Interviewer: A lysine on one of the target's helices meets a tryptophan and a pair of aspartates from our starting nanobody. The target is a putative quinol monooxygenase from Pedobacter.

Its sequence is: MTFVIVGFVNTLTFAQSVQMVRIAKLEIYPEHLAQYKKLLEEEITSSIKKEPGVLTLYAVAEKDRPNFITIFETYLDEQAYQKHLKSPHFIKYKTSTEKMVKNLELIPCLPISLGAKQKH

The nanobody starts as: QVQLQESGGGLVAAGGSLRLSCAASGNIFSIDFFGWYRQAPGKERELVASIWSDGDTYYADSVKGRFTISRDNAKNTVYLAMASLKPEDTAVYYCAAMDLSKLLRRRKKEGNSVYWGQGTQVTVSS

Predicted starting complex, target first:
């Protein structure tokens, strides 16, 4: 049995689609917390609805320090992340909240396992 | 470090036209984004149009086809050409500039990353 390899094309481009994962840790000035959470919820809702490449945006506050917020973020790939950064809803969020954020840390992550159950 | 000066607002009849200008000065080389926002009394400030350093533009649905954003790099000026104006376009219009790299850094907040002009009033009479 002879197998013939016909083509040689684009084998040099290994665009491995690996989900891009980031953690954002924020400290919010307490006097701005309520408005910040409202703006964050609006941004997350818009991003999930409008951007197929924004896969997960889970935002939580620490129970004992509610102005300390962690956002777990996953994107289809780097291109999806770059598109998200230019979106009008993300820009609205960042411009509206810049003075509310005392500290921000953005942590790029390597996924180990990304499990979730569908609720309903 | 970045200063923005708006001009060109005023009173105009419905159906009329205006051109807003935003002159930028200071450390503008790191600016990736210029935007026009507007805020009517009792309403939230909204993004109307924007232009990115790579030439990409955005328009809100309410102004698409009527407004055009452009920039003159020699004058460091961003324009908003507004045509077919409606009473609903009445607002204070603000120019904004943004250094995206400062907004995205994985380190603690550093100085201003968004700069605002003082605003210019646009009033459209019916």
């Amino acid at each position: 049995m002879t197998f013939v390899i016909v083509g040689f094309v684009n084998t040099l481009t290994f665009a491995q689609s690996v989900q891009m994962v980031r953690i954002a840790k924020l400290e919010i000035y307490p006097e701005h917390l309520a408005q910040y959470k409202k703006l964050l919820e609006e941004e997350i809702t818009s991003s999930i609805k409008k951007e197929p490449g924004v896969l997960t945006l889970y935002a939580v506050a620490e129970k004992d320090r509610p102005n300390f917020i962690t956002i777990f973020e996953t994107y289809l790939d780097e291109q999806a992340y770059q598109k998200h950064l230019k979106s009008p809803h993300f820009i609205k969020y960042k411009t509206s909240t810049e003075k509310m954020v005392k500290n921000l840390e953005l942590i790029p992550c390597l996924p180990i396992s990304l499990g979730a159950k569908q609720k309903h | 470090q970045v200063q923005l000066q708006e001009s060109g607002g005023g009173l105009v009849a419905a159906g009329g036209s205006l051109r807003l200008s935003c002159a930028a000065s200071g450390n503008i080389f790191s600016i990736d984004f210029f935007g026009w926002y507007r805020q009517a009394p009792g309403k939230e400030r909204e993004l109307v149009a924007s232009i990115w350093s790579d030439g990409d533009t955005y328009y809100a649905d309410s102004v698409k086809g009527r407004f055009t954003i452009s920039r003159d790099n020699a004058k460091n000026t961003v324009y908003l050409a507004m045509a077919s104006l409606k009473p609903e376009d009445t607002a204070v219009y603000y120019c904004a500039a943004m250094d995206l790299s400062k907004l995205l850094r994985r380190r603690k907040k550093e100085g201003n990353s968004v700069y605002w002009g003082q605003g210019t009033q646009v009033t459209v009479s019916s």

How are substitutions judged?

Designer: Each trial is compared with the reference, the best design so far. Structures and binding effects are all computed, with nothing measured. Numbering runs sequentially along each chain, without an antibody scheme.

Interviewer: The binder's M98, in CDR3, rests against target I91 and T95. Does M98H make it stick better?

Designer: No, predicted binding stays roughly where it was. Histidine finds no lasting contact, which suggests the methionine's packing contributes little.

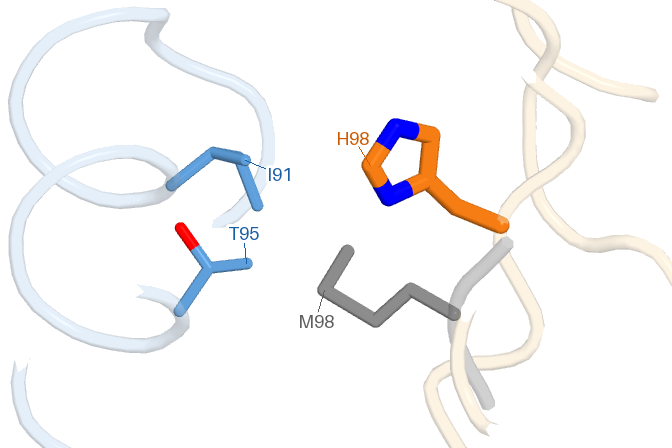
M98H beside target I91 and T95, with the old side chain gray, the new one orange and target residues blue. Throughout, dashed lines are the polar contacts of just the one model drawn; the text goes by what most predictions agree on, which may be fewer bonds.

Interviewer: Binder L104, also in CDR3, lies against target L85 and F90. Is L104I predicted to strengthen or weaken binding?

Designer: Neither. Isoleucine keeps L85 but loses F90. New framework contacts, from binder Y37 to target T95 and binder E44 to target K38, may compensate.

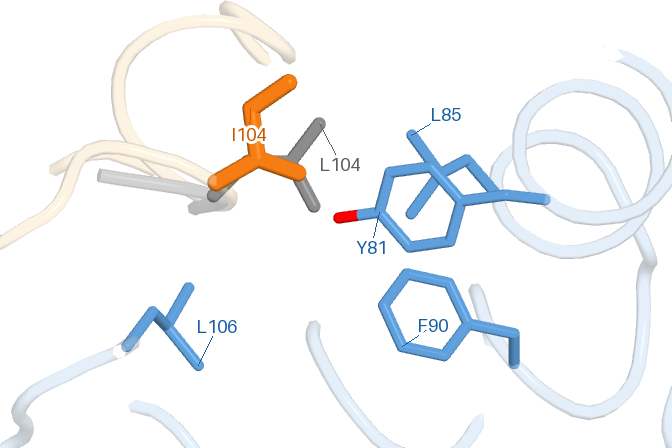
L104I with target Y81, L85, F90 and L106.

Interviewer: In CDR2, Y58 covers target P88, while CDR3's R107 grazes the target's L104. What happens with Y58M+R107G?

Designer: Predicted binding stays put. Methionine still covers the proline, and glycine makes a backbone hydrogen bond with target L104. The proline seems to accept a nonaromatic partner, though the two effects could cancel.

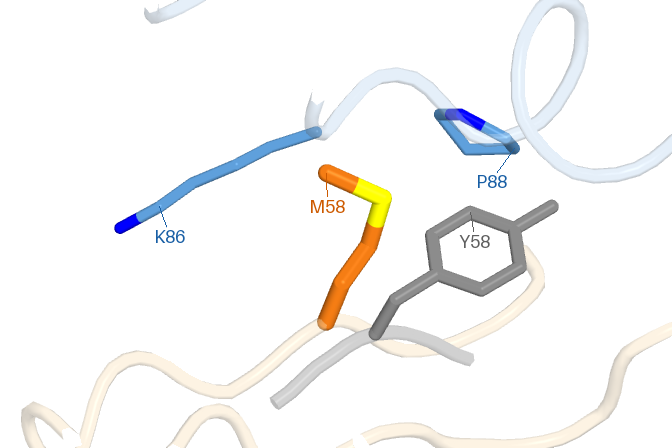
Y58M with target K86 and P88.

Interviewer: Binder L103 leans on target K94, binder L104 on L85 and F90, and binder G111 has no stable partner. Would L103H+L104F+G111D mature affinity?

Designer: No, modelled affinity stays flat. Histidine takes over target L85 and F90 and reaches L106, phenylalanine sits on Y81 and L85, and aspartate skims E98. The loop apparently trades one packing arrangement for a comparable one.

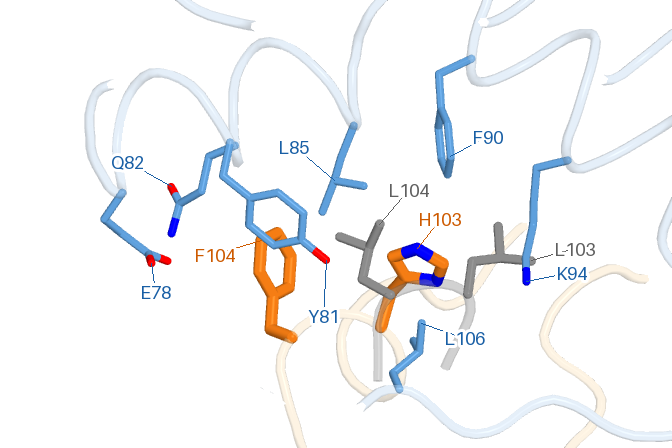
L103H+L104F, with the old binder laid onto the new pose, near target Y81, L85, F90, K94 and L106.

Interviewer: CDR2's W52 presses on target K86 and I91. In CDR3, L104 meets target L85 and F90, and N112 brushes E98 and K99. Does W52D+L104I+N112Q improve binding?

Designer: No, predicted binding is worse, and the binder cannot be placed reliably. Since L104I alone is neutral, I suspect W52D, which puts a small charged group where a broad ring covered nonpolar atoms. N112Q could also contribute.

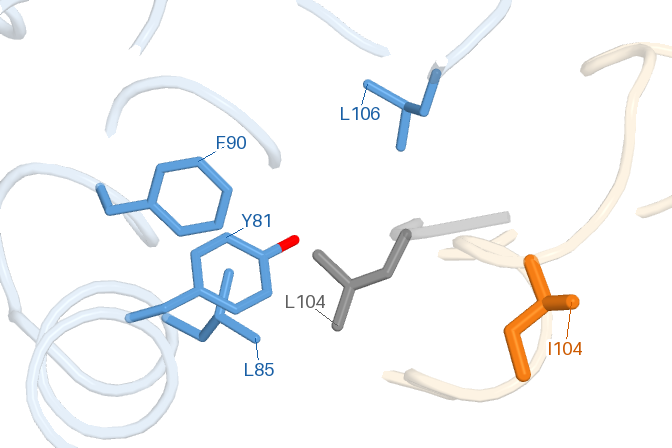
L104I, with the variant laid onto the earlier pose, near target Y81, L85, F90 and L106.

Interviewer: CDR3's K108 has no consistent contact with the target. Does K108G strengthen or weaken binding?

Designer: It is predicted to strengthen it, and this becomes the reference. Glycine only grazes target N103, so contacts don't explain the gain. Its backbone freedom may help the loop settle.

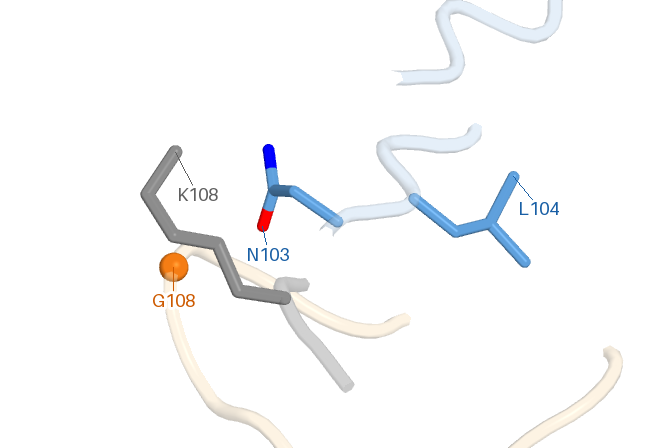
K108G with target N103 and L104.

Interviewer: Binder L104 now rests on target L85, and binder G111 remains unengaged. What happens with L104D+G111N?

Designer: Binding is expected to go down. The pose shifts, leaving aspartate just brushing target L106 and asparagine just brushing E98. A carboxylate is costly to bury and probably suits the leucine's hydrophobic patch poorly, though neither substitution is tested alone.

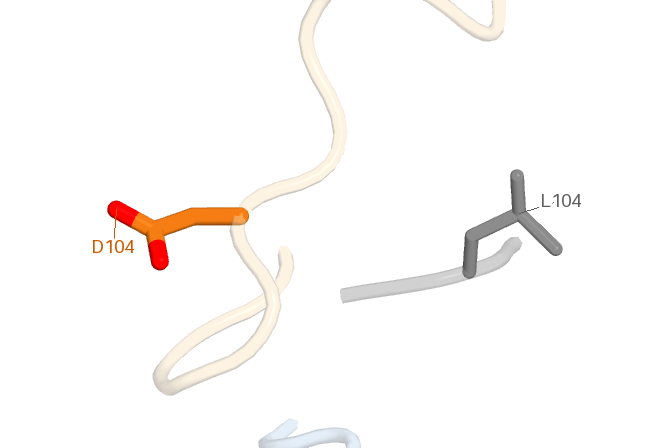
L104D, with the old binder laid onto the new pose and no target residue close enough to draw.

Interviewer: Binder W52 covers target K86 and I91, and binder M98 also meets I91. Would W52F+M98I be affinity-maturing?

Designer: Yes, predicted affinity rises, and both are carried forward. Phenylalanine keeps the tryptophan's partners, isoleucine lightly touches target I91 and T95, and binder V114 loses its backbone hydrogen bond to target E98. A smaller ring seems sufficient, but the contacts don't reveal which substitution helps.

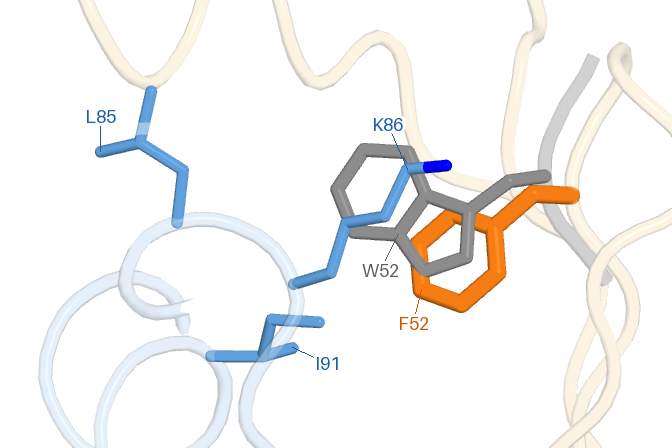
W52F with target L85, K86 and I91.

Interviewer: CDR3's K109 has no settled partner. Does K109R make the binder stick better?

Designer: No, computed binding is about the same, so lysine stays. Arginine reaches target Y29 and K102, probably too glancingly to matter.

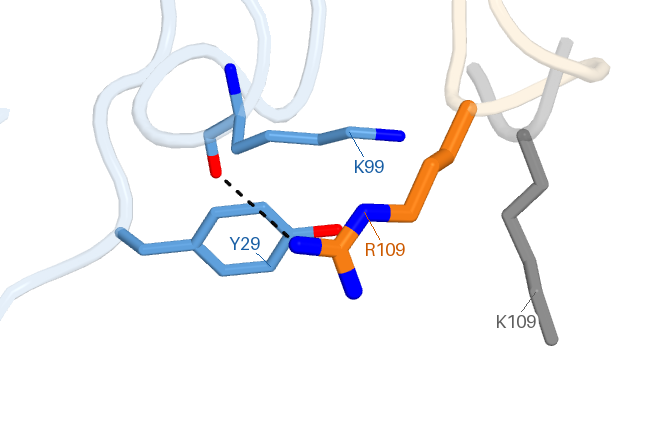
K109R with target Y29 and K99.

Interviewer: CDR3's S113 hydrogen-bonds to target E98 through both backbone and side chain. Does S113K strengthen or weaken binding?

Designer: It is predicted to weaken it. Lysine hardly reaches E98 and both bonds disappear, although binder L47 gains contact with target P88. A short, well-placed hydroxyl seems more useful here than an opposite charge on a long, flexible chain.

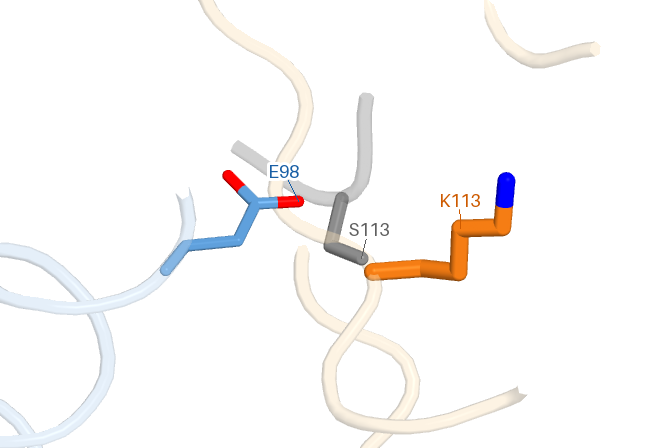
S113K with target E98.

Interviewer: CDR1's F33 sits against target I91, which CDR3's L100 grazes, and binder L104 covers target L85 and F90. What happens with F33I+L100I+L104Y?

Designer: Predicted binding drops sharply, with no dependable pose. Losing a ring near I91 while putting a larger, more polar one near F90 may spoil the fit along the helix, but I can't single out a cause.

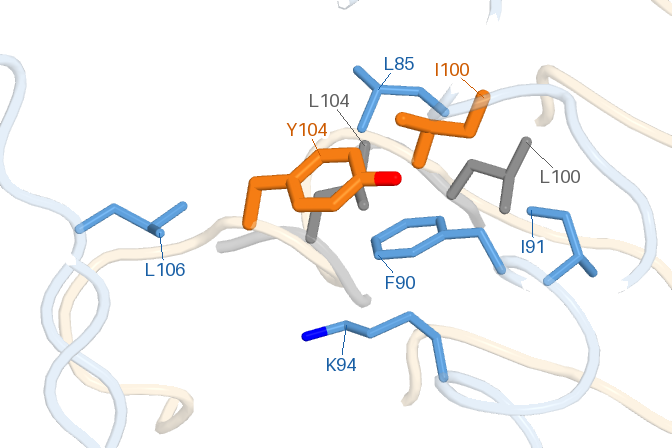
L104Y+L100I with target L85, F90, I91, K94 and L106.

Interviewer: CDR3's R106 hydrogen-bonds to the target backbone at E98 and V101. Would R106S mature affinity?

Designer: Yes, the predicted gain is large, making this the reference. Serine nestles against E98 and hydrogen-bonds to it. Binder L100 now meets target I91, while binder L104 gains a backbone hydrogen bond to target K94 and packing against L106. The shorter side chain probably lets the loop lie closer to the helix.

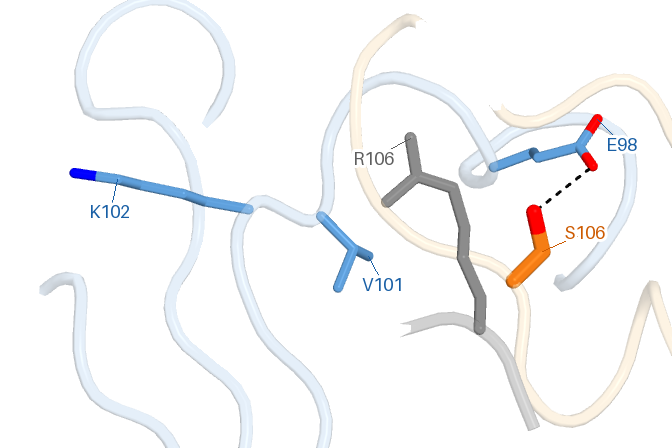
R106S with target E98, V101 and K102.

Interviewer: CDR2's D56 forms a salt bridge with target K86, and CDR3's R105 skims target L104 and L106. Does D56S+R105S improve binding?

Designer: No, predicted binding is far worse. The serines only brush target K86 and L104, respectively. Despite some new contacts elsewhere, CDR3 loses its hydrogen bond to target K94, along with L100's packing on I91 and L103's on T95. The missing salt bridge is the likeliest cause, but R105S may share responsibility.

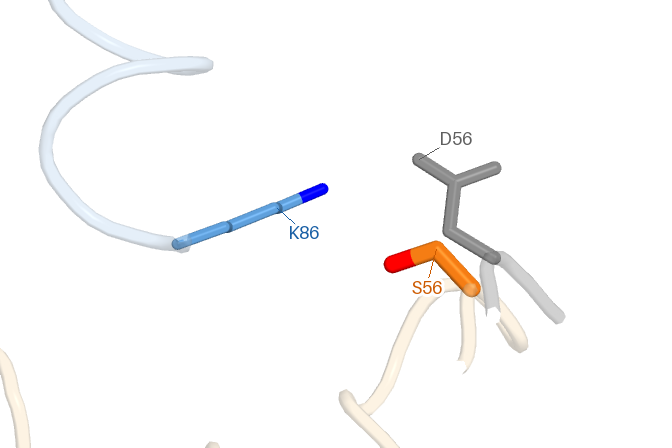
D56S with target K86.

Interviewer: Binder F52 lies across target K86 and I91. Does F52S strengthen or weaken binding?

Designer: It is predicted to weaken it greatly, and no convincing pose emerges. This substitution isolates the position: serine is presumably too small and polar to cover the isoleucine and the lysine's hydrocarbon stem. That also fits the loss in the variant containing W52D.

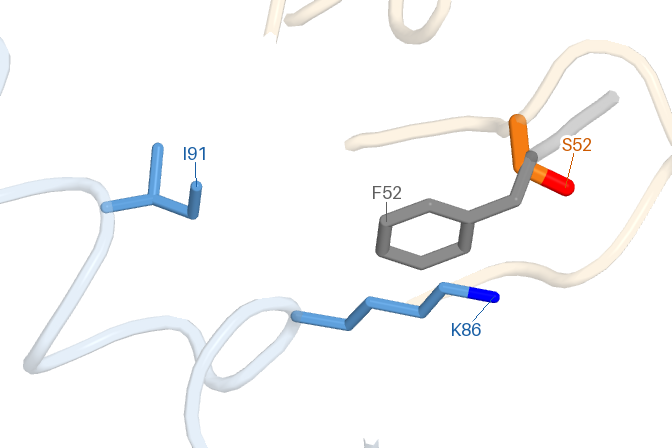
F52S with target K86 and I91.

Interviewer: The reference keeps F52 on those partners. CDR1's F34 makes no regular contact, and binder K109 grazes target Y29. What happens with F34Y+F52W+K109R?

Designer: Modelled binding goes up, and all three enter the reference. Tryptophan covers K86 and I91, while arginine lies against target Y29 and forms a salt bridge with E31. Tyrosine still has no steady partner. Binder D56 adds packing on K86, though CDR3 loses some elsewhere. Better enclosure of that lysine might explain the gain, but this trial can't assign credit.

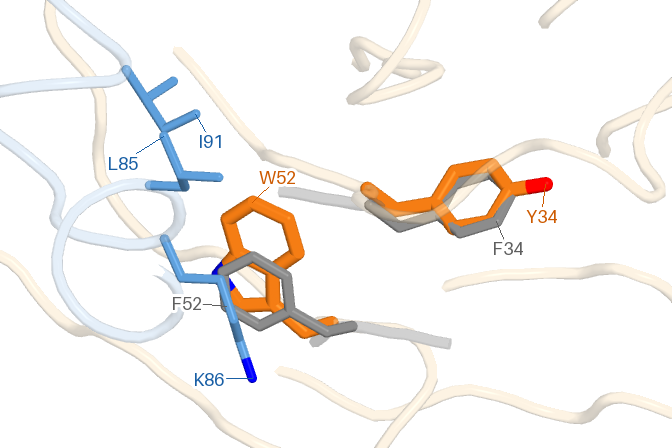
F52W+F34Y with target L85, K86 and I91.

Interviewer: Binder R107 now runs along target V101 and K102. Would R107Y be affinity-maturing?

Designer: No, predicted affinity stays flat, so arginine remains. Tyrosine keeps those partners, adds target N103 and L104, and hydrogen-bonds to N103, while the loop gains contacts with E98. The new bonds may merely replace bonds to water.

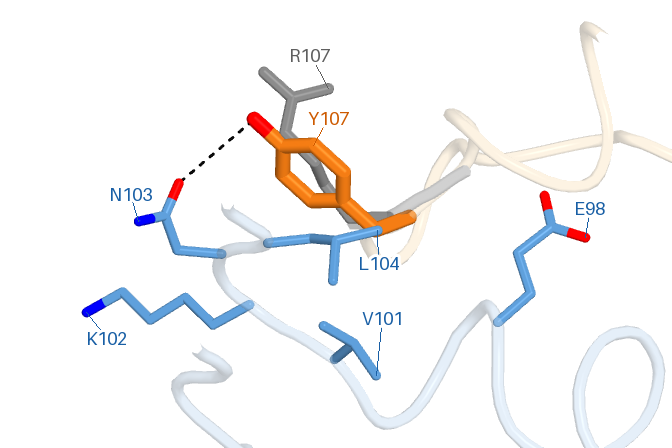
R107Y with target E98, V101, K102, N103 and L104.

Interviewer: Binder R109 rests on target Y29 and pairs with E31. Does R109K make it stick better?

Designer: No, predicted binding holds roughly level, and the reference stands. Lysine makes the same contacts, so either positive residue seems to serve. That points to F34Y, F52W or both as the source of the earlier gain.

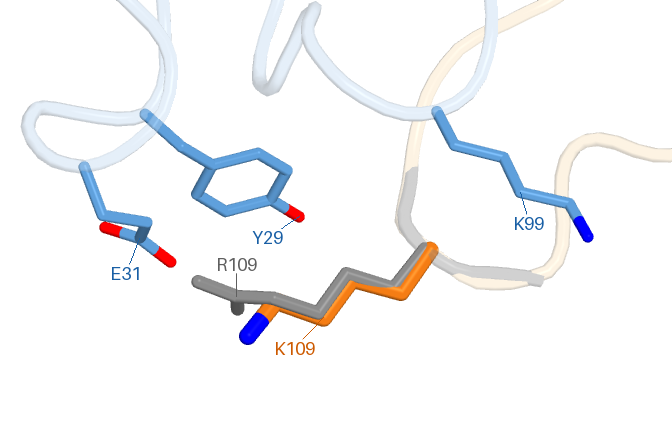
R109K with target Y29, E31 and K99.

Interviewer: Which design comes out best overall?

Designer: The one carrying F34Y+M98I+R106S+K108G+K109R, with tryptophan restored at 52. It is predicted to bind far better than the start, and its interface is modelled with confidence.

Its sequence is: QVQLQESGGGLVAAGGSLRLSCAASGNIFSIDFYGWYRQAPGKERELVASIWSDGDTYYADSVKGRFTISRDNAKNTVYLAMASLKPEDTAVYYCAAIDLSKLLRSRGREGNSVYWGQGTQVTVSS

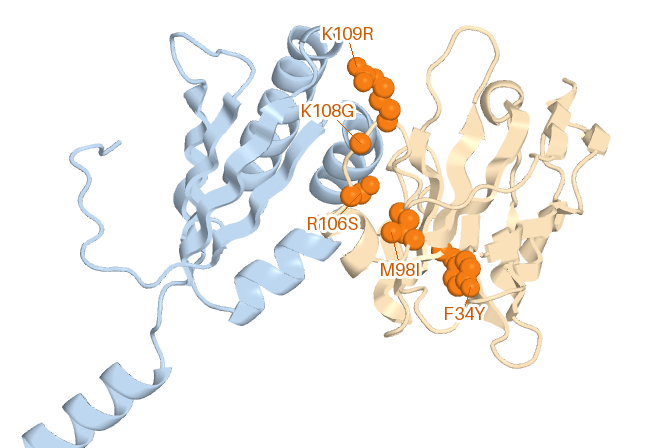
The final complex, with the target pale blue, the binder pale orange and side chains that differ from the start as orange spheres.

Interviewer: What does this target want from a binder?

Designer: In CDR2, the predictions favor an aromatic ring at 52, tryptophan or phenylalanine, over target K86 and I91. Binder D54 and D56 pair with that lysine, and tyrosine or perhaps methionine at 58 covers target P88.

In CDR3, they favor keeping L103 against target K94 and T95, a hydrophobic residue at 104 by target L85 and F90, and V114 on target T95. Serines at 106 and 113 suit target E98 better than the long, positive side chains tried there. Glycine is preferred to lysine at 108, where the backbone ends up bonding to target V101. Position 107 is more permissive, and 109 takes lysine or arginine beside target Y29 and E31.

They argue against serine at 52 and lysine at 113. Less certainly, because the substitutions come in groups, they also discourage aspartate at 52 or 104, removing the charges at 56 and 105, and the combination F33I+L100I+L104Y.